Student: Which surface does this nanobody cover on its target, a tautomerase family protein from Actinomycetota?

The target sequence is MPVIDITLLRGRTPEQIRAIADAVHDALVQEFGVPVEDRFQVIHQCDRHELIYDRTFMGGPRTDGFVMLRVVAGQERPVAVKQAFFKAAVANLGSRAGVEAEDVFVMLDTVSLTDLSVAGGRPFDPPHLRHGGG

The starting nanobody is QVQLVESGGGLVQAGGSLRLSCAASGILVSNYVMAWYRQDPGKQRALVARIWISGILEYDDSVKGRFTISRDNAKNTVHLQMNSLKPEDTAVYYCNAGLFSPRNDYWGQGTQVTVSS

Predicted starting complex, target first:
Amino acid sequence: MPVIDITLLRGRTPEQIRAIADAVHDALVQEFGVPVEDRFQVIHQCDRHELIYDRTFMGGPRTDGFVMLRVVAGQERPVAVKQAFFKAAVANLGSRAGVEAEDVFVMLDTVSLTDLSVAGGRPFDPPHLRHGGG
Amino acid sequence: QVQLVESGGGLVQAGGSLRLSCAASGILVSNYVMAWYRQDPGKQRALVARIWISGILEYDDSVKGRFTISRDNAKNTVHLQMNSLKPEDTAVYYCNAGLFSPRNDYWGQGTQVTVSS
């Protein structure tokens, strides 16, 4: 179950924020093989002095519509799956939330399953994920 | 209830081929990350091949070029075509349907593959 930080400038309505959050979650379900109900998202709505980003670094021009996604996942996916996720996230954010493709920044961070405790201080130890090879 | 039923295992000489089949009920194979795992005695199950929901294929290095995973959404089945078999391919093979979550992880009973030299 991935955890997602969605960082953007303040100014969108709650409905617009939900559309962004849903677009990102649906891309995980579609490409990372995540159950629809496994959803953990934090929405960081920043004032201008709290979110600083280059308007043209390797893309852009970026606008005030900039959306930064940090996805923390407990298991490494193949490169092709990661690239499919990048495309799905951009496509979903565009079609469902009106976010420009050049405004989408994605960073994936893979952690070990031993780095997780999702409740009660208990180790995250799901049987199906212990089989290796993934 | 979700059920995965493997078939197609058996005894084959080295260099031969087998085609494993996994028939699913209670789920649609198109909605799951489908995989074949193998298990050697006393060891944990190891990934052999996986087909992601989007159709992206993933293989263990030891089987690349010899094994092919495929999915038939209309028949709700998944297959493993095993060519150029080697004695070290001998194992119990399991069909798996998963979504990388404890509550969405289903397994078949397994089918034995034995490759004689």

Tutor: It covers two helical stretches with adjoining loops, around target Phe32 and Val81, and the tail around His128. Numbering is sequential along each chain, not by an antibody scheme. Every structure and outcome here is computed, and none is measured.

Student: Each candidate faces the best design so far, the incumbent. How does p.Val33Asn/p.Ile53Arg fare?

Tutor: It scores above the start and becomes the incumbent. Both old side chains only graze the target. In CDR1, Asn33 hydrogen-bonds to the backbone of target Gly33, while CDR2's Arg53 bonds to that of target Val29 and Val34. Polar donors plausibly suit this exposed backbone, though the replacements share the credit.

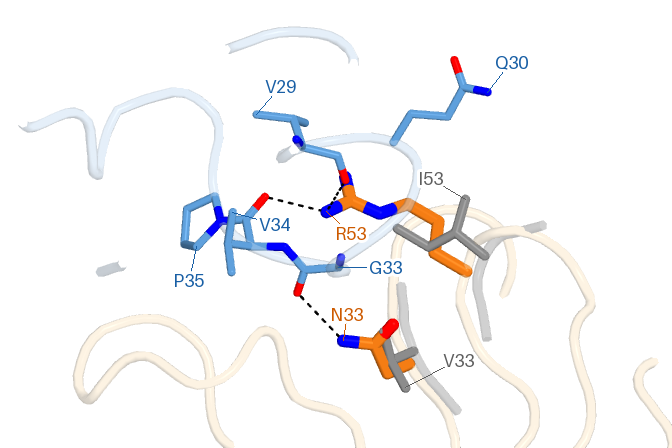
p.Val33Asn/p.Ile53Arg near target Val29, Gly33 and Val34, with old side chains gray, new ones orange and target residues blue. Each close-up shows one of several predicted models, with close polar atoms joined by dashes; the text follows the consensus of the predictions, so the two can differ.

Student: What about p.Ser101Leu/p.Pro102Leu/p.Arg103Lys in CDR3?

Tutor: It ranks far worse, with no reliable pose. In the incumbent, Ser101 hydrogen-bonds to target Asp38, Arg103 forms a salt bridge with it, and Pro102 rests on target Pro126. Leucines may cost both polarity and loop rigidity.

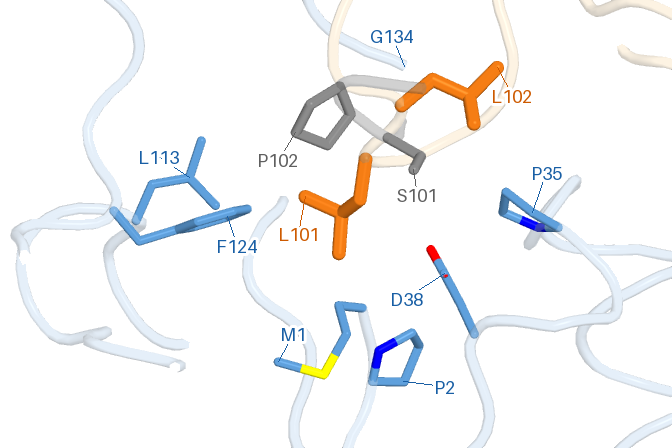
p.Ser101Leu/p.Pro102Leu with target Pro35, Asp38 and Phe124.

Student: And p.Ser54Gly/p.Gly98Asp/p.Arg103Tyr?

Tutor: The trio is predicted to be advantageous and is carried forward. Ser54 only brushes target Gln30, whereas Gly54 bonds to it backbone to backbone, and binder Ile56 gains target Ala84, suggesting a closer CDR2 approach. Asp98 adds just faint contact. Tyr103 gives up the salt bridge and Arg53 loses its backbone bonds, so neither appears essential.

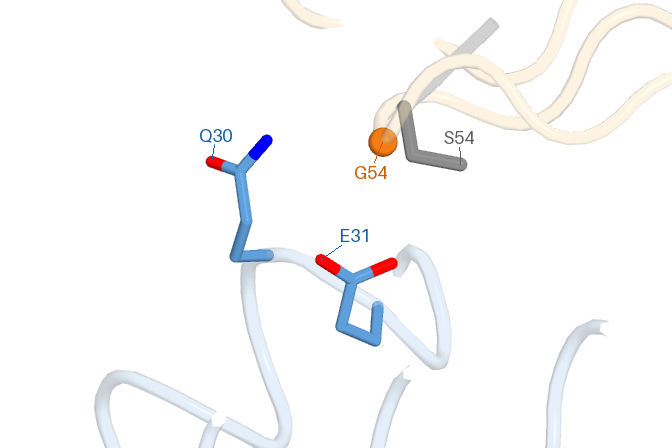
p.Ser54Gly beside target Gln30 and Glu31.

Student: What does p.Leu99Gln do?

Tutor: It is expected to enhance affinity, giving a new incumbent. Leucine lies against target Gly33, Val34 and Pro35; glutamine keeps only Pro35. However, binder Pro102 gains target Phe124, and Asn104 gains a backbone hydrogen bond to target His128. CDR3 may settle better against the tail.

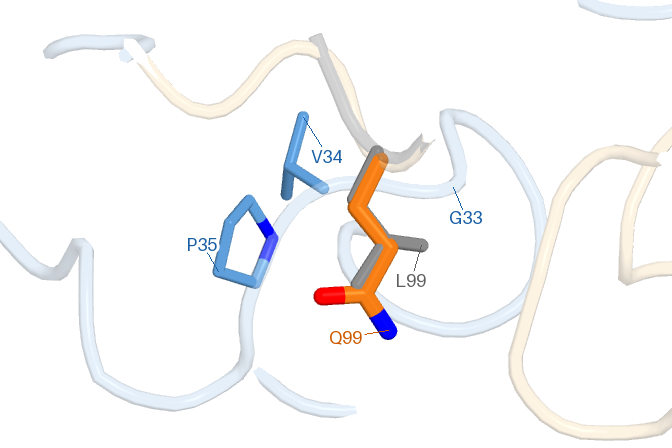
p.Leu99Gln beside target Gly33, Val34 and Pro35.

Student: Suppose we take p.Gln99Leu/p.Asp105Asn?

Tutor: That is computed to be unfavorable. Leucine recovers its old contacts, but those gains at target Phe124 and His128 vanish. Asn105 trades aspartate's hydrogen bond to target His131 for one to the His128 backbone. The leucine alone could explain the drop.

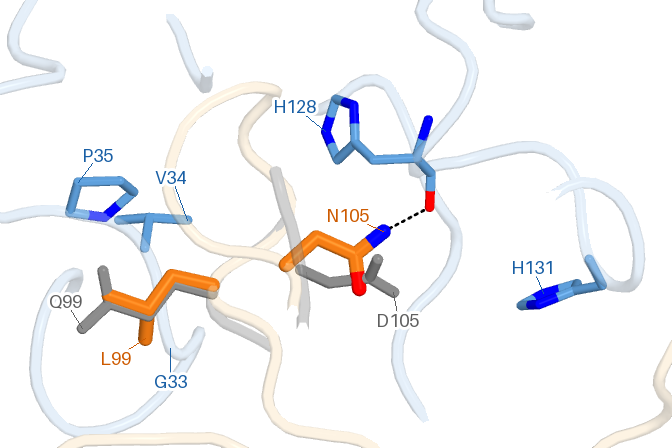
p.Gln99Leu/p.Asp105Asn with target Pro35, His128 and His131.

Student: And p.Gln99Val?

Tutor: It scores below the incumbent. Valine still touches target Pro35, but binder Phe100 loses target Arg77. Since glutamine beats both leucine and valine, I infer that this position prefers a flexible polar side chain.

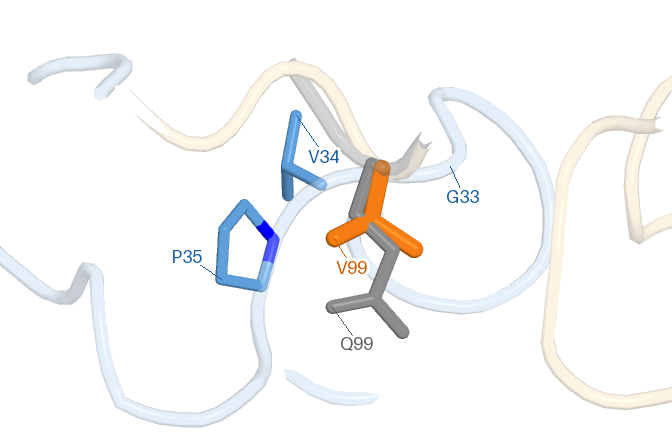
p.Gln99Val beside target Gly33, Val34 and Pro35.

Student: How about p.Asn104Tyr?

Tutor: It is predicted to be tolerated, ranking about level, so the incumbent stays. Tyrosine only skims the target. Binder positions 101 and 104 lose their backbone bonds to target His128, but Tyr103 gains one, perhaps compensating.

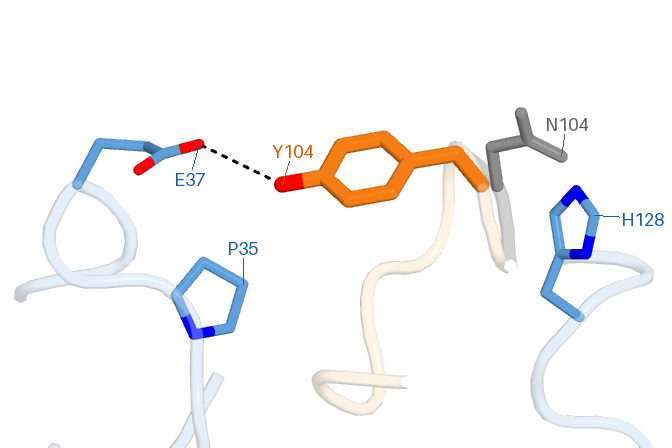
p.Asn104Tyr with target Pro35, Glu37 and His128.

Student: Where does p.Arg50Ala/p.Trp52Arg/p.Arg53Tyr land?

Tutor: It ranks far worse and has no dependable placement. The incumbent's Arg50 bonds to the backbone of target Gly133, and Trp52 nestles against target Phe32, Arg77, Pro78 and Val81. Arginine probably suits that largely nonpolar patch poorly, though any of these CDR2 replacements could contribute.

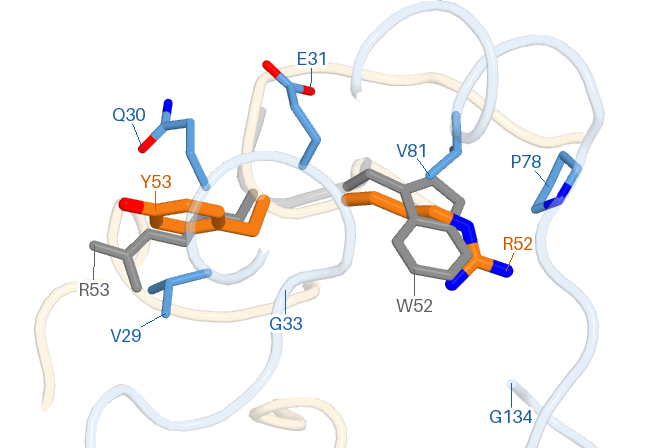
p.Trp52Arg/p.Arg53Tyr, overlaid on the incumbent's pose, with target Gln30, Pro78 and Val81.

Student: What happens with p.Asn33Val/p.Arg53Lys?

Tutor: The pair is expected to reduce affinity. Lys53 forms hydrogen bonds with target Val29 and Gln30, which arginine now barely reaches. But valine cannot make asparagine's bond to target Gly33, and binder Gly54 loses its bond to Gln30. Those losses may outweigh the gains.

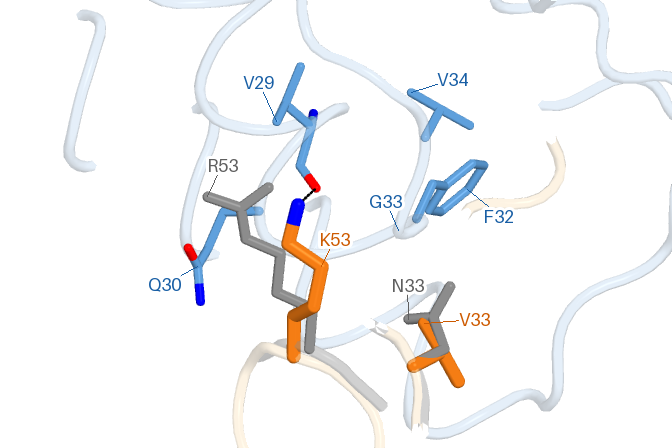
p.Asn33Val/p.Arg53Lys with target Val29, Gln30 and Gly33.

Student: And p.Arg50Leu?

Tutor: It is predicted to be severely damaging. Leucine loses arginine's hydrogen bond to the target Gly133 backbone and makes no lasting contact. Binder Ile56 also leaves target Ala84, and Asn104 loses target His128. Arginine's long, polar reach seems to secure the tail.

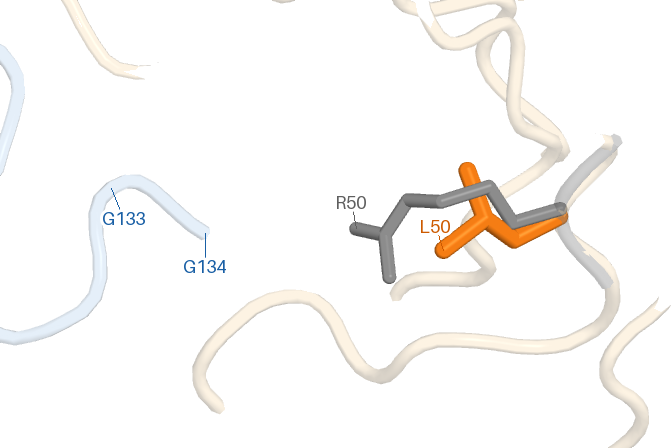
p.Arg50Leu near target Gly133 and Gly134.

Student: What of p.Asn33Asp/p.Pro102Arg?

Tutor: It scores far below the incumbent, without a trustworthy pose. Aspartate lacks the amide donor that binder Asn33 offers target Gly33, and arginine replaces the compact ring lying on target Phe124 and Pro126. Either could be responsible.

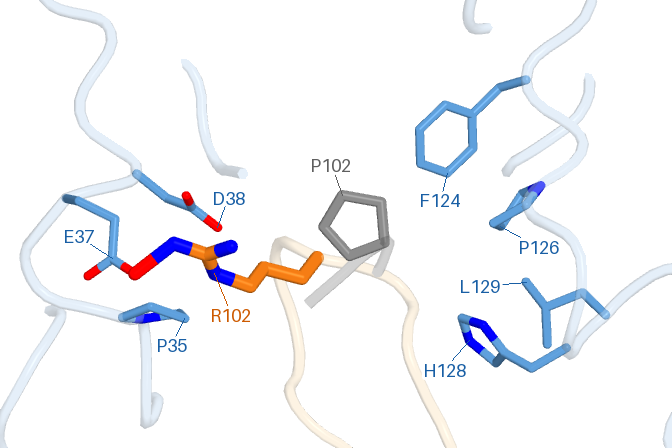
p.Pro102Arg with target Phe124, Pro126 and His128.

Student: How does p.Phe100Leu/p.Ser101His compare?

Tutor: It is computed to be strongly unfavorable. Phe100 fits against target Gln75, Arg77 and Gly134, whereas leucine makes only glancing contacts. His101 meets target Pro35 but loses serine's backbone bond to target His128. A flat aromatic ring followed by a small residue may fit better here.

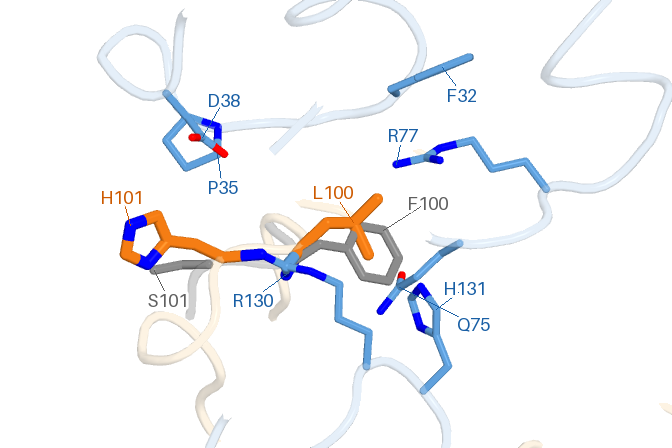
p.Phe100Leu/p.Ser101His with target Pro35, Gln75 and Arg77.

Student: And p.Ile56Leu/p.Ser101Gly?

Tutor: It ranks far worse. Leu56 still covers target Ala80, Val81 and Ala84, and Gly101 retains the bond to target His128, so the direct contacts don't explain it. Binder Phe100 loses target Arg77 and Pro102 loses target Phe124 and Pro126, hinting that glycine loosens CDR3.

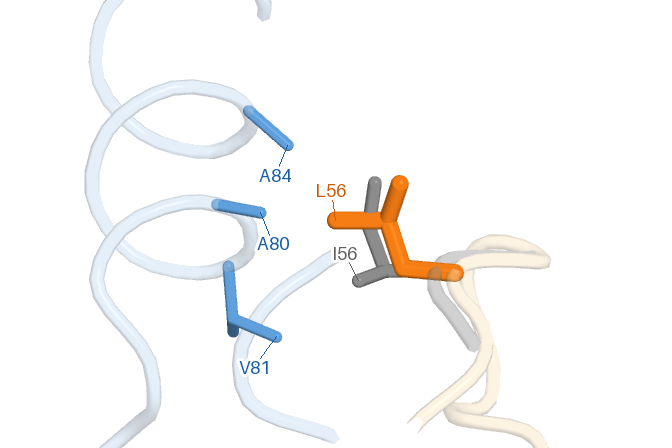
p.Ile56Leu against target Ala80, Val81 and Ala84.

Student: What comes of p.Gly54Asn?

Tutor: It is expected to reduce affinity sharply, and no credible pose emerges. Glycine's backbone bonds directly to that of target Gln30, and such a close approach probably leaves little room for a side chain.

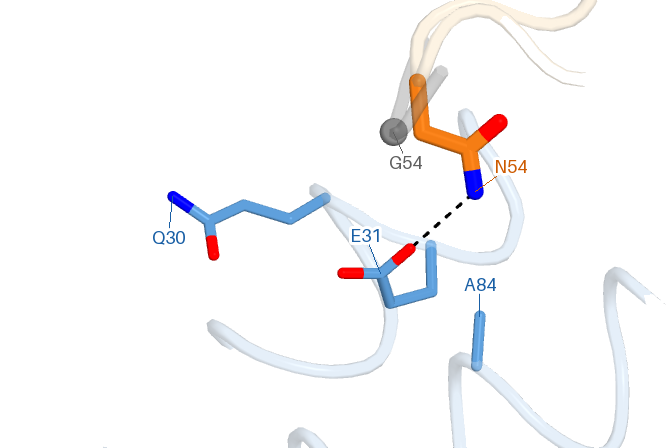
p.Gly54Asn with target Gln30, Glu31 and Ala84.

Student: How about p.Ile56Leu/p.Phe100Tyr/p.Tyr103Asp?

Tutor: This candidate scores far below the incumbent and cannot be placed with confidence. Tyrosine adds a hydroxyl where Phe100 meets target Gln75 and Arg77, aspartate adds charge where Tyr103 grazes target His128, and leucine alters the branching against target Val81. Their effects cannot be separated.

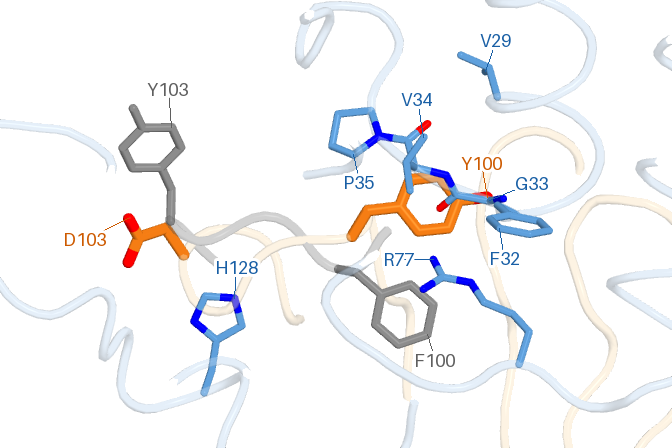
p.Phe100Tyr/p.Tyr103Asp, overlaid on the incumbent's pose, with target Phe32, Arg77 and His128.

Student: And p.Arg50Trp/p.Glu58Ile?

Tutor: They are predicted to be very damaging, leaving the pose uncertain. Tryptophan displaces the arginine that reaches target Gly133, and isoleucine the glutamate resting on target Pro78. As with leucine at 50, losing the guanidinium group may be enough.

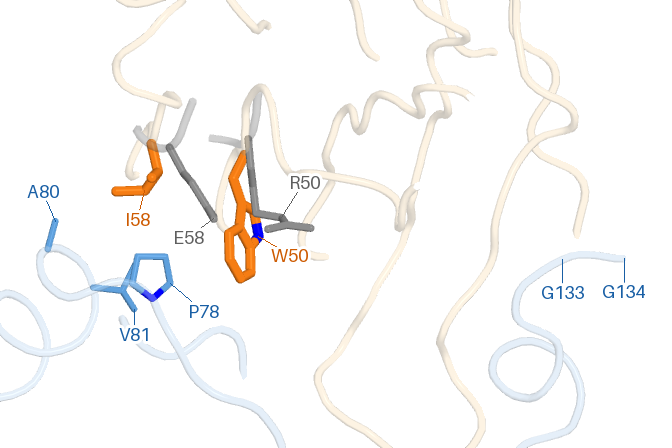
p.Arg50Trp/p.Glu58Ile with target Pro78, Gly133 and Gly134.

Student: What does p.Gly54Asp give?

Tutor: It ranks far worse, with no convincing pose. Aspartate puts bulk and charge where glycine meets target Gln30, near acidic Glu31. Neutral asparagine fares badly too, while the smaller serine allows a pose in earlier designs, so crowding is the likelier shared cause.

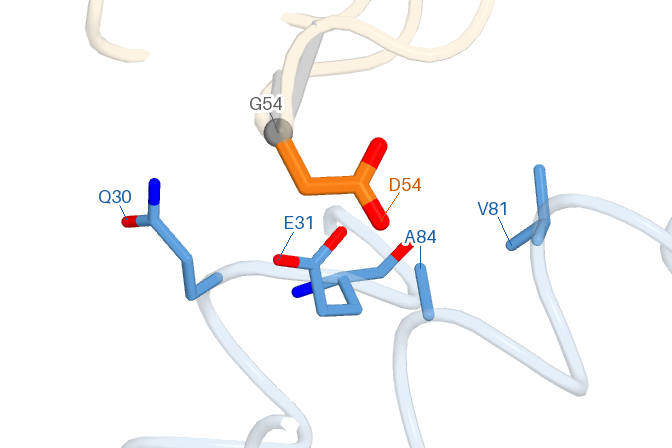
p.Gly54Asp, overlaid on the incumbent's pose, with target Gln30, Glu31 and Ala84.

Student: Which design is best overall?

Tutor: The incumbent carrying p.Val33Asn/p.Ile53Arg/p.Ser54Gly/p.Gly98Asp/p.Leu99Gln/p.Arg103Tyr ranks far better than the start and has a confidently predicted interface.

Its sequence is QVQLVESGGGLVQAGGSLRLSCAASGILVSNYNMAWYRQDPGKQRALVARIWRGGILEYDDSVKGRFTISRDNAKNTVHLQMNSLKPEDTAVYYCNADQFSPYNDYWGQGTQVTVSS

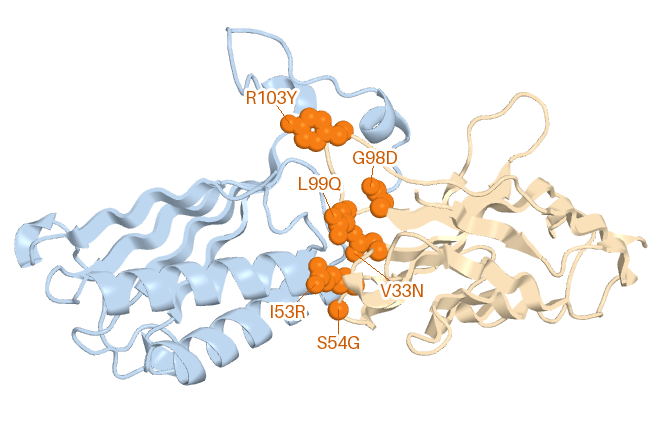
The final complex, with the target pale blue, the binder pale orange and side chains that differ from the start as orange spheres.

Student: So what does this target want from a binder?

Tutor: The predictions favor polar contacts to its backbone alongside well-fitted nonpolar packing. Single replacements give the clearest support to binder Arg50 reaching target Gly133, Gly54 lying against target Gln30, and Gln99 beside target Pro35.

Combined replacements suggest, less firmly, an amide at binder position 33 for target Gly33, Trp52 and Ile56 over the patch around target Val81, Phe100 against target Arg77, a small polar Ser101, and Pro102 on target Phe124 and Pro126. Binder position 104 accepts either asparagine or tyrosine. The predictions argue against hydrophobic residues at binder position 50, added bulk at 54, aliphatic side chains at 99, and changes that pull CDR3 off the target's tail.